Fitting a minibinder to a hemerythrin-like protein

The surface that this binder covers is made of neighboring helices and a stretch of loop at the end of the target's chain. It mixes nonpolar and aromatic side chains with polar and charged ones. The target is a hemerythrin-like domain-containing protein from Pseudomonadota, and the binder is a helical miniprotein of 87 residues. All structures and binding effects described here are computed, and none has been measured in a laboratory.

Target sequence: MKNLIWTDNLNTGIDVIDNQHKRIVDYINKLYHVHNNNAGKVAMKDVIDELVDYTLTHFAFEEGMLDDYHYARLDEHKALHEQFAAQVRELRDRFDASESASVELNNLMVTWLFNHILHEDAKYVPVVPKSKH

Starting binder sequence: SAKKRKKEKLKRIRKILEENIDNDKLKEALDFLDEVDPDDETEILYFIYFAKATIQAIGKKDPELAKKLEDLKKLLDELKKLVNKSQ

Predicted starting complex, target first:
Amino acid sequence: MKNLIWTDNLNTGIDVIDNQHKRIVDYINKLYHVHNNNAGKVAMKDVIDELVDYTLTHFAFEEGMLDDYHYARLDEHKALHEQFAAQVRELRDRFDASESASVELNNLMVTWLFNHILHEDAKYVPVVPKSKH
Amino acid sequence: SAKKRKKEKLKRIRKILEENIDNDKLKEALDFLDEVDPDDETEILYFIYFAKATIQAIGKKDPELAKKLEDLKKLLDELKKLVNKSQ
Repeated sequence: MKNLIWTDNLNTGIDVIDNQHKRIVDYINKLYHVHNNNAGKVAMKDVIDELVDYTLTHFAFEEGMLDDYHYARLDEHKALHEQFAAQVRELRDRFDASESASVELNNLMVTWLFNHILHEDAKYVPVVPKSKH
Repeated sequence: SAKKRKKEKLKRIRKILEENIDNDKLKEALDFLDEVDPDDETEILYFIYFAKATIQAIGKKDPELAKKLEDLKKLLDELKKLVNKSQ
């Protein structure tokens, strides 16, 4: 099980997006700590549900925002989100039968989120207007 | 005026969120709204995106909450139209 340490190169420069990414990282790290402290299956499931729900909320936010700003690669971006969402939902659903799904979910989230932010989210930054105030 | 109409929509949206703060996701949407400058249309749009994503995440498990969420979604759509027209 791994922590994800926030580094400045993960900042897109869009404050609302950066804050949501940091919330996902906080949930990833909460899962790590709950696991390492042996807090039990119920506590683990609660954190998994929070992590998955917030991740999906974040995807819906991004997709709505990018649709309004006419991001040319939106369909490709949504496809990446849907592929990942399917994996994340499968792992959450499998946790009841196999607690090792929490380690798989943590590893998947750490690897995927880091790469997605650095490579895919960075591409849309130019189309998003910054706050005027 | 469009500015008065936006303010009225925000007030109605806030009331729905305040009445349902026992739901953690709706409380988070209210906390987001508390940080929005009502004169900054980009911040209003970001709130709309977050609130709509929140409604989607809650889903339709609770029929009474689902009806309130549909009302909220309608107000958010109306607010978005007001913001876009003033652009």

In the starting model, the binder's third helix lays Tyr46, Tyr49, Phe50 and Ala53 around the target's Phe61. From the second helix, Lys25 and Glu28 form salt bridges with target Asp53 and Arg23, respectively, and Phe32 rests on target Val16. From the fourth, Lys80 pairs with target Asp68. Every mutation is made in the binder, and each variant is compared with the reference, meaning the best design so far.

The Glu43Lys, Lys80Glu form of the binder is predicted to grip the target far less tightly. In the reference, Glu43 only grazes target Ser131, while Lys80 offers a positive charge to target Asp68. The variant cannot be placed reliably on the target, so its contacts are unknown. A glutamate at 80 would probably turn attraction into repulsion, although either charge reversal could contribute. The starting design remains the reference.

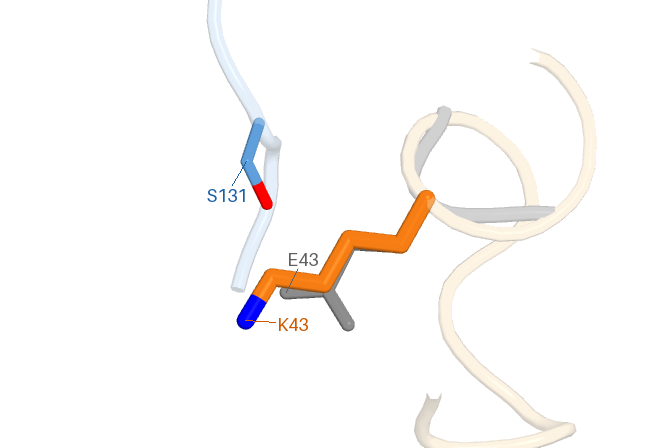
Glu43Lys beside target Ser131, with the variant laid onto the earlier pose, the old side chain in gray, the new one in orange and the target in blue. Only one of the repeated predictions is pictured each time, with dashes for its possible hydrogen bonds; some don't hold up in repeat predictions, and the text doesn't count them.

On the next prediction, Glu28Asp would make binding stronger. The glutamate pairs with target Arg23 and lies against target Tyr54. Aspartate, one methylene group shorter, keeps the salt bridge and gives up the tyrosine contact. The contacts alone do not explain the gain, but a shorter side chain may lose less freedom when held in an ion pair. Asp28 is carried forward.

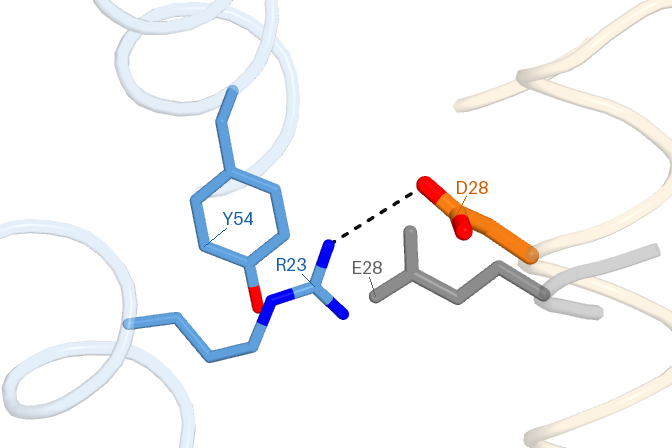
Glu28Asp with target Arg23 and Tyr54.

Consider Tyr46Gln with Ala53Leu, a pair expected to worsen binding greatly. Tyr46 covers target Val16, Phe61 and Met65, and Ala53 sits against target Thr57 and Ala60. No dependable bound structure emerges for the variant. Glutamine would put a polar amide on a nonpolar patch, and leucine would need more room than alanine, but this comparison cannot separate the two effects. Neither is kept.

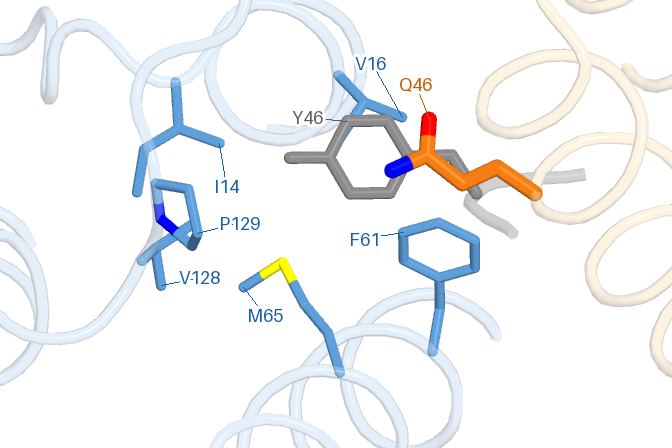
Tyr46Gln among target residues including Val16, Phe61, Met65 and Pro129.

As far as predicted binding goes, Lys25Ser with Asp28Gly is detrimental. The salt bridges to target Asp53 and Arg23 disappear, and neither new residue makes a lasting contact. The binder's Lys61 takes up target Asp53, while its Lys60 comes near the like-charged target Arg89. The substitute pairing apparently does not repay what the second helix loses, and glycine may also loosen that helix. The reference stands.

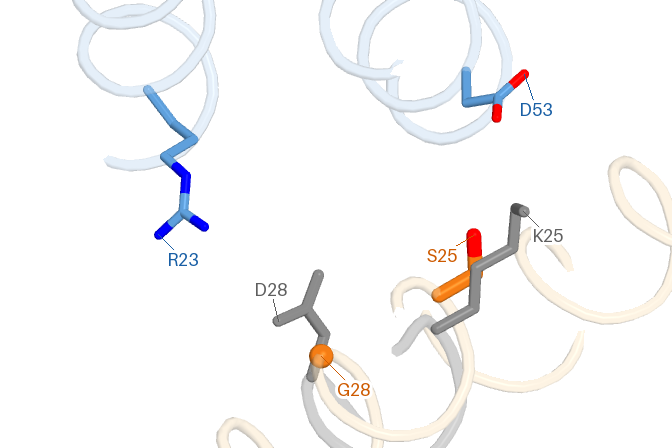
Lys25Ser and Asp28Gly with target Arg23 and Asp53.

With Phe50His, the computed affinity of the binder for the target falls. Phenylalanine spans target Tyr54, Thr57 and Phe61, whereas histidine reaches only Phe61. A ring alone seems insufficient here, since the smaller, more polar imidazole covers less of this surface. Phe50 stays.

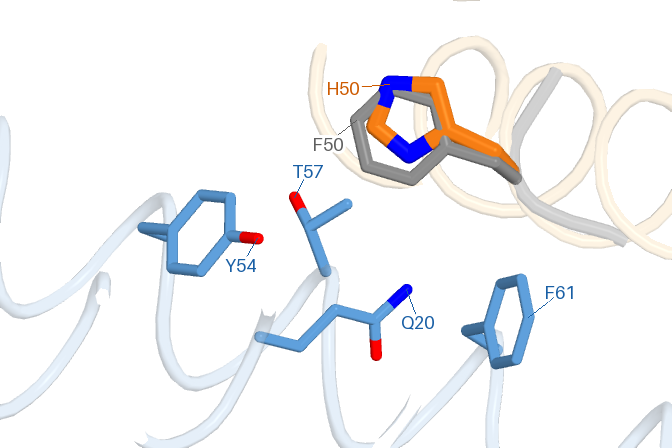
Phe50His with target Gln20, Tyr54, Thr57 and Phe61.

When Lys25Arg and Ala57Ser are put into the binder, predicted affinity for the target rises. Arginine preserves the salt bridge to target Asp53, though without the lysine's packing against that residue. At binder position 57, alanine scarcely reaches target Thr57, and serine adds a hydroxyl that forms a hydrogen bond with it. That bond is a plausible source of the gain, but the arginine may matter too. Both mutations enter the reference.

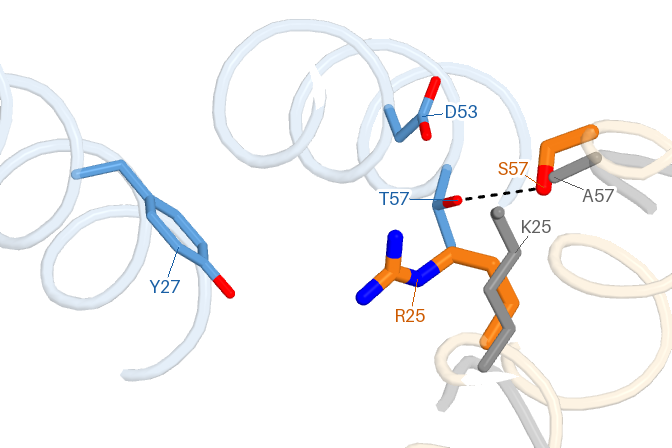
Lys25Arg and Ala57Ser with target Tyr27, Asp53 and Thr57.

The Phe50Asp form of the binder is modelled as gripping the target much less tightly. The ring that lay across target Tyr54, Thr57 and Phe61 is gone, and the binder's placement becomes uncertain. Aspartate would leave a gap and bring a charge to a place where it is costly to shed water. Taken with the milder loss for histidine, this suggests that position 50 needs a large nonpolar side chain. The reference is unchanged.

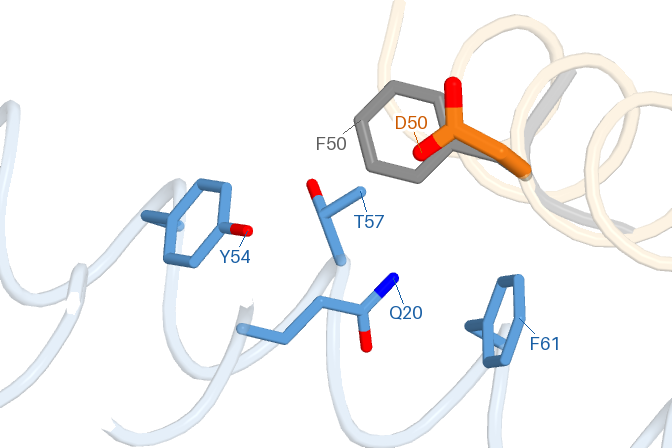
Phe50Asp with target Gln20, Tyr54, Thr57 and Phe61.

Thr42Val together with Tyr49His would, on this prediction, make binding stronger. Thr42 has no consistent partner, but valine, with a methyl in place of the hydroxyl, settles against target Pro129 and Ser131. His49 retains the tyrosine's contacts with target Phe61, Gly64, Met65 and Asp68, including the hydrogen bond to Asp68. Nearby, binder Asp40 gains a hydrogen bond to the backbone of target Lys132 and binder Glu43 meets target Ser131, while binder Tyr46 loses touch with target Phe61. A closer fit to the target's terminal loop may explain the improvement, though neither mutation is tested alone. Both are carried forward.

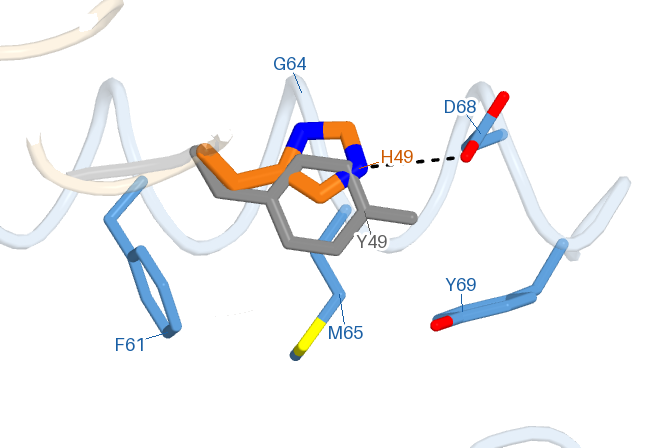
Tyr49His with target Phe61, Gly64, Met65, Asp68 and Tyr69.

Consider Asp40Asn, which is expected to worsen binding. From a loop of the binder, Asp40 hydrogen-bonds to the backbone of target Lys132. Asparagine loses that bond and merely brushes target Ser131. Binder Val42 also parts from target Pro129, although binder Tyr46 gains contact with target Phe61 and Ser131. A carboxylate generally accepts hydrogen bonds more strongly than an amide, which may be why it holds the target's loop better. Asp40 is retained.

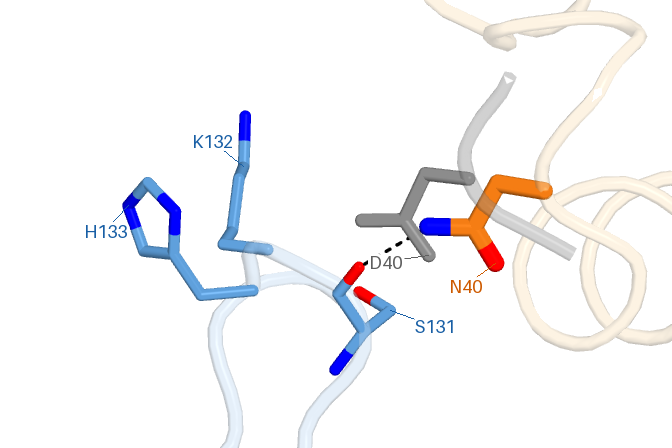
Asp40Asn with target Ser131, Lys132 and His133.

For binding the target, Arg25His with Glu43Gly is predicted to be highly detrimental. In the current reference, Arg25 lies against target Thr57 and near the like-charged target Arg23, and histidine rests on target Asp53 instead. Glu43 contacts target Ser131 and hydrogen-bonds to target His133, whereas glycine keeps only a glancing contact with Ser131. Binder Phe50 also loses target Gln20. The variant relieves some like-charge proximity, but lost contacts and a flexible glycine in the third helix probably outweigh that. Both mutations are discarded.

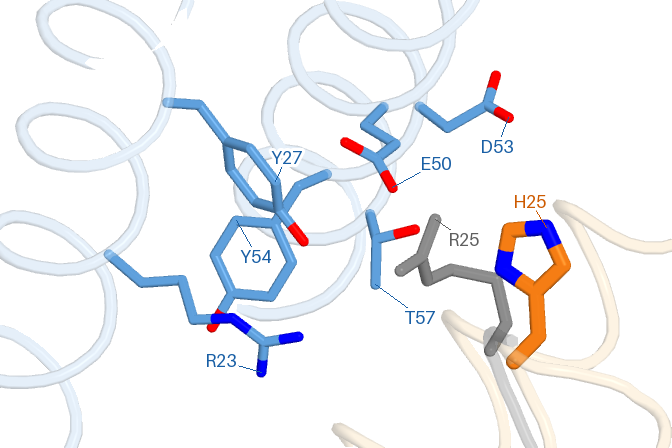
Arg25His among target residues including Arg23, Asp53 and Thr57.

With Ala53Leu alone, the modelled affinity falls sharply. Alanine fits against target Thr57, Ala60 and Phe61, and leucine, despite its size, loses Thr57. The effects spread in both directions: binder Asp24 gains contacts with target Lys30 and Glu50, and binder Asp28 with target Tyr27, while binder Asp40 and Val42 let go of target Lys132 and Pro129. Extra bulk at the center seems to tilt the binder away from the terminal loop. Leucine could therefore account for much of the earlier loss with Tyr46Gln. Ala53 stays.

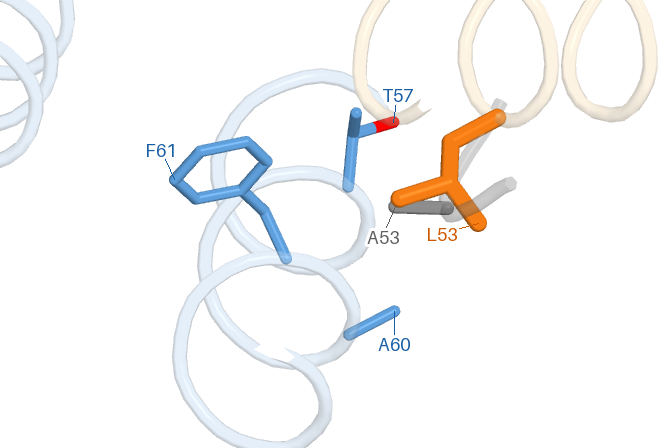
Ala53Leu with target Thr57, Ala60 and Phe61.

When Glu43Tyr and His49Met are put into the binder, computed affinity drops steeply. In the reference, Glu43 hydrogen-bonds to target His133, and His49 does the same with target Asp68 while lying over target Phe61, Gly64 and Met65. The variant's model is too uncertain to supply new contacts. Methionine cannot donate a hydrogen bond to the aspartate, and tyrosine replaces a charge with a bulky ring, so either could be responsible. Neither is adopted.

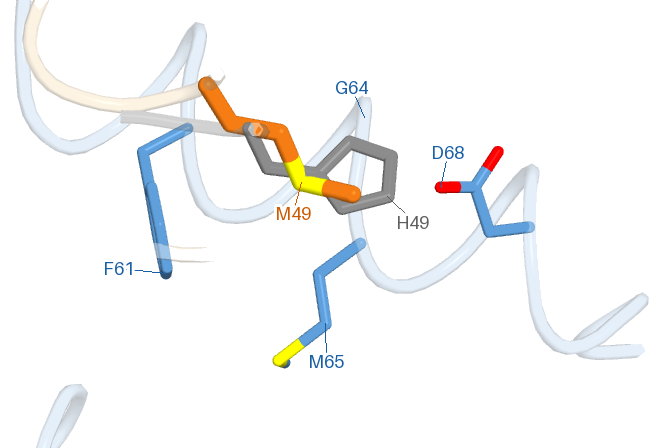
His49Met with target Phe61, Gly64, Met65 and Asp68.

The Thr54Val form of the binder is predicted to grip the target more tightly. Threonine and valine both make only marginal contact with target Thr57, so the direct contacts offer no explanation. Elsewhere, binder Arg25 now packs against target Asp53 and forms a salt bridge with it, and binder Ser57 adds a hydrogen bond to the same aspartate. Valine may adjust the binder's own packing in a way that positions these neighbors better. This variant becomes the reference.

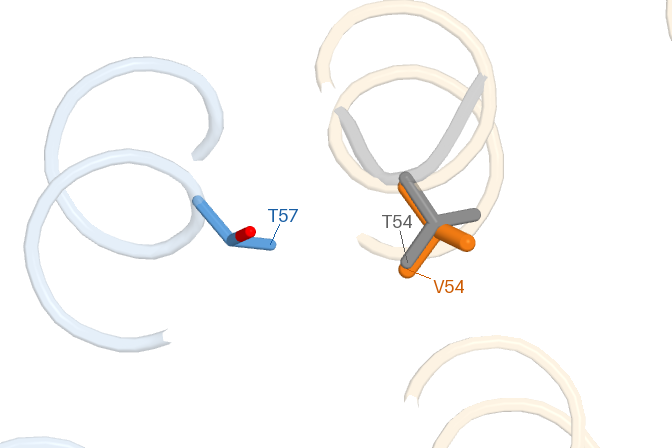
Thr54Val beside target Thr57.

Arg25Leu with Ala53Phe would, by prediction, make binding far weaker. Arg25 lies along target Asp53, Tyr54 and Thr57 and pairs with the aspartate, while binder Ala53 nestles against target Ala60 and Phe61. The variant finds no convincing position on the target. Leucine cannot form the salt bridge, and phenylalanine probably overfills a site that already seemed too tight for leucine. The reference is kept.

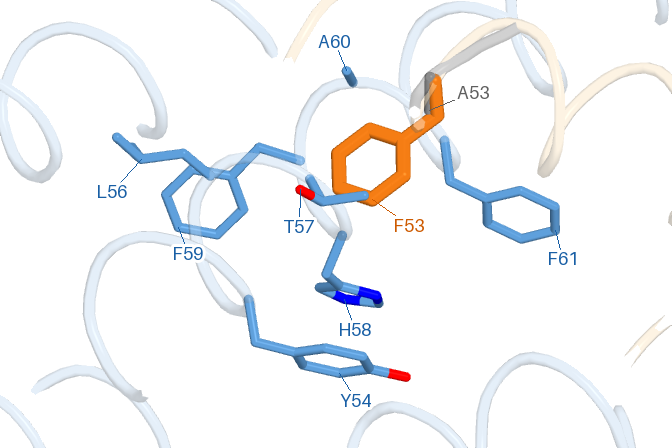
Ala53Phe laid onto the earlier pose, among target residues including Thr57, Ala60 and Phe61.

Consider Glu43Ser with Tyr46Asp, a combination expected to worsen binding. Serine hardly reaches target Ser131, which the glutamate packs against. Asp46 still touches target Val16 but loses the tyrosine's contact with target Met65 and its hydrogen bond to the backbone of target Pro129. Binder Asp40 and Phe50 also lose contact with target Ser131 and Gln20, respectively. Tyrosine appears useful because it links the helical surface to the loop, although its share of the loss is unknown. Neither mutation is kept.

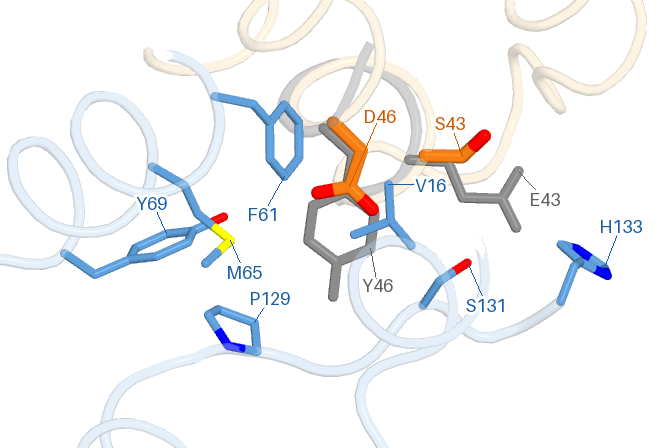
Tyr46Asp and Glu43Ser among target residues including Val16, Met65, Pro129 and Ser131.

As far as modelled binding goes, Asp28Glu with Lys80Tyr is strongly detrimental. Glu28 keeps the salt bridge to target Arg23. Tyr80 touches target Asp68 and hydrogen-bonds to it, but lacks the lysine's complementary charge. Binder Arg25 also loses its packing on target Asp53 and Thr57, as does binder Phe50 on target Gln20. A neutral hydrogen bond may be a poor exchange for the ion pair, though the longer acid could also contribute. The reference stands.

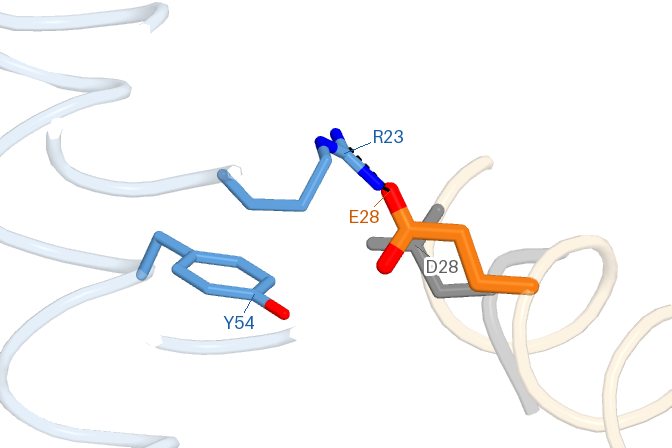
Asp28Glu with target Arg23 and Tyr54.

With Asp28Glu alone, the predicted affinity falls. The salt bridge to target Arg23 survives, and target Thr57 loses contact with binder Arg25 while gaining it with binder Ala53. These shifts do not clearly explain the result, but aspartate has now outperformed glutamate in two backgrounds. The loss is smaller than in the preceding variant, which suggests that Lys80Tyr carries a cost of its own. Asp28 remains.

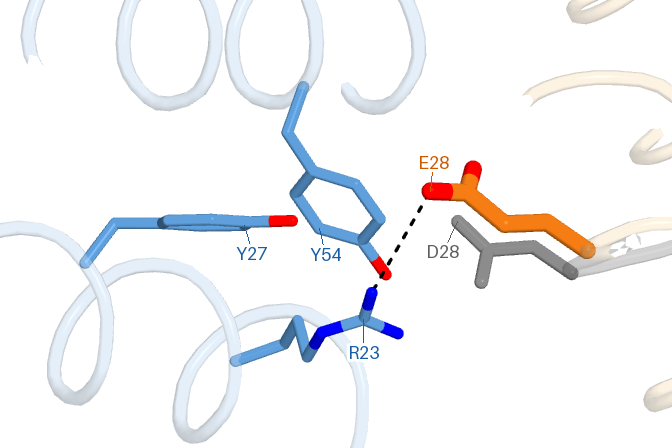
Asp28Glu with target Arg23, Tyr27 and Tyr54.

The best design is thus the reference established by Thr54Val, which also carries Lys25Arg, Glu28Asp, Thr42Val, Tyr49His and Ala57Ser. It is predicted to bind far better than the starting design, and its interface is modelled with confidence.

Final binder sequence: SAKKRKKEKLKRIRKILEENIDNDRLKDALDFLDEVDPDDEVEILYFIHFAKAVIQSIGKKDPELAKKLEDLKKLLDELKKLVNKSQ

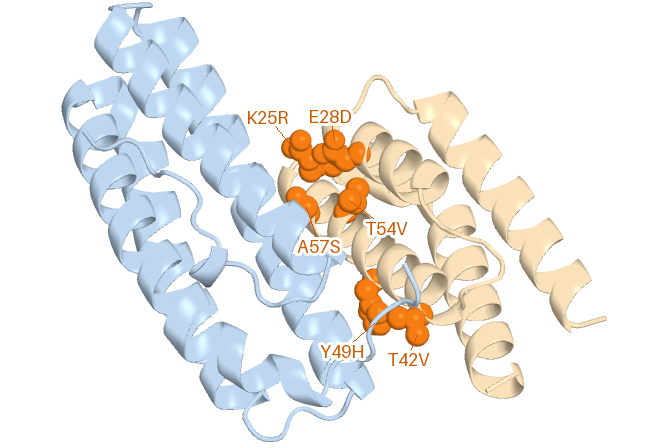
The whole final complex, with the target in pale blue, the binder in pale orange and the side chains that differ from the start as orange spheres.

The predictions favor a binder whose third helix fits closely around target Phe61. Binder position 50 needs a large nonpolar ring, and position 53 a side chain as small as alanine. Position 49 suits a ring that can also hydrogen-bond to target Asp68, as histidine and tyrosine do. Tyrosine at 46 connects target Val16 and Met65 with the terminal loop, where the binder's Asp40, Val42 and Glu43 extend the interface. Valine is preferred to threonine at binder position 54, apparently for indirect reasons.

Around this center, the predictions favor complementary polar groups: a short acid at 28 for target Arg23, a positive side chain at 25 and a small hydroxyl at 57 for target Asp53 and Thr57, and lysine at 80 for target Asp68. The evidence is firmest at binder positions 28, 40, 50, 53 and 54, each of which is mutated alone. The changes to avoid are added bulk at 53, polarity or charge at 50 and loss of the carboxylate at 40, and probably also glycine in the contacting helices and the removal or reversal of charges that pair with the target.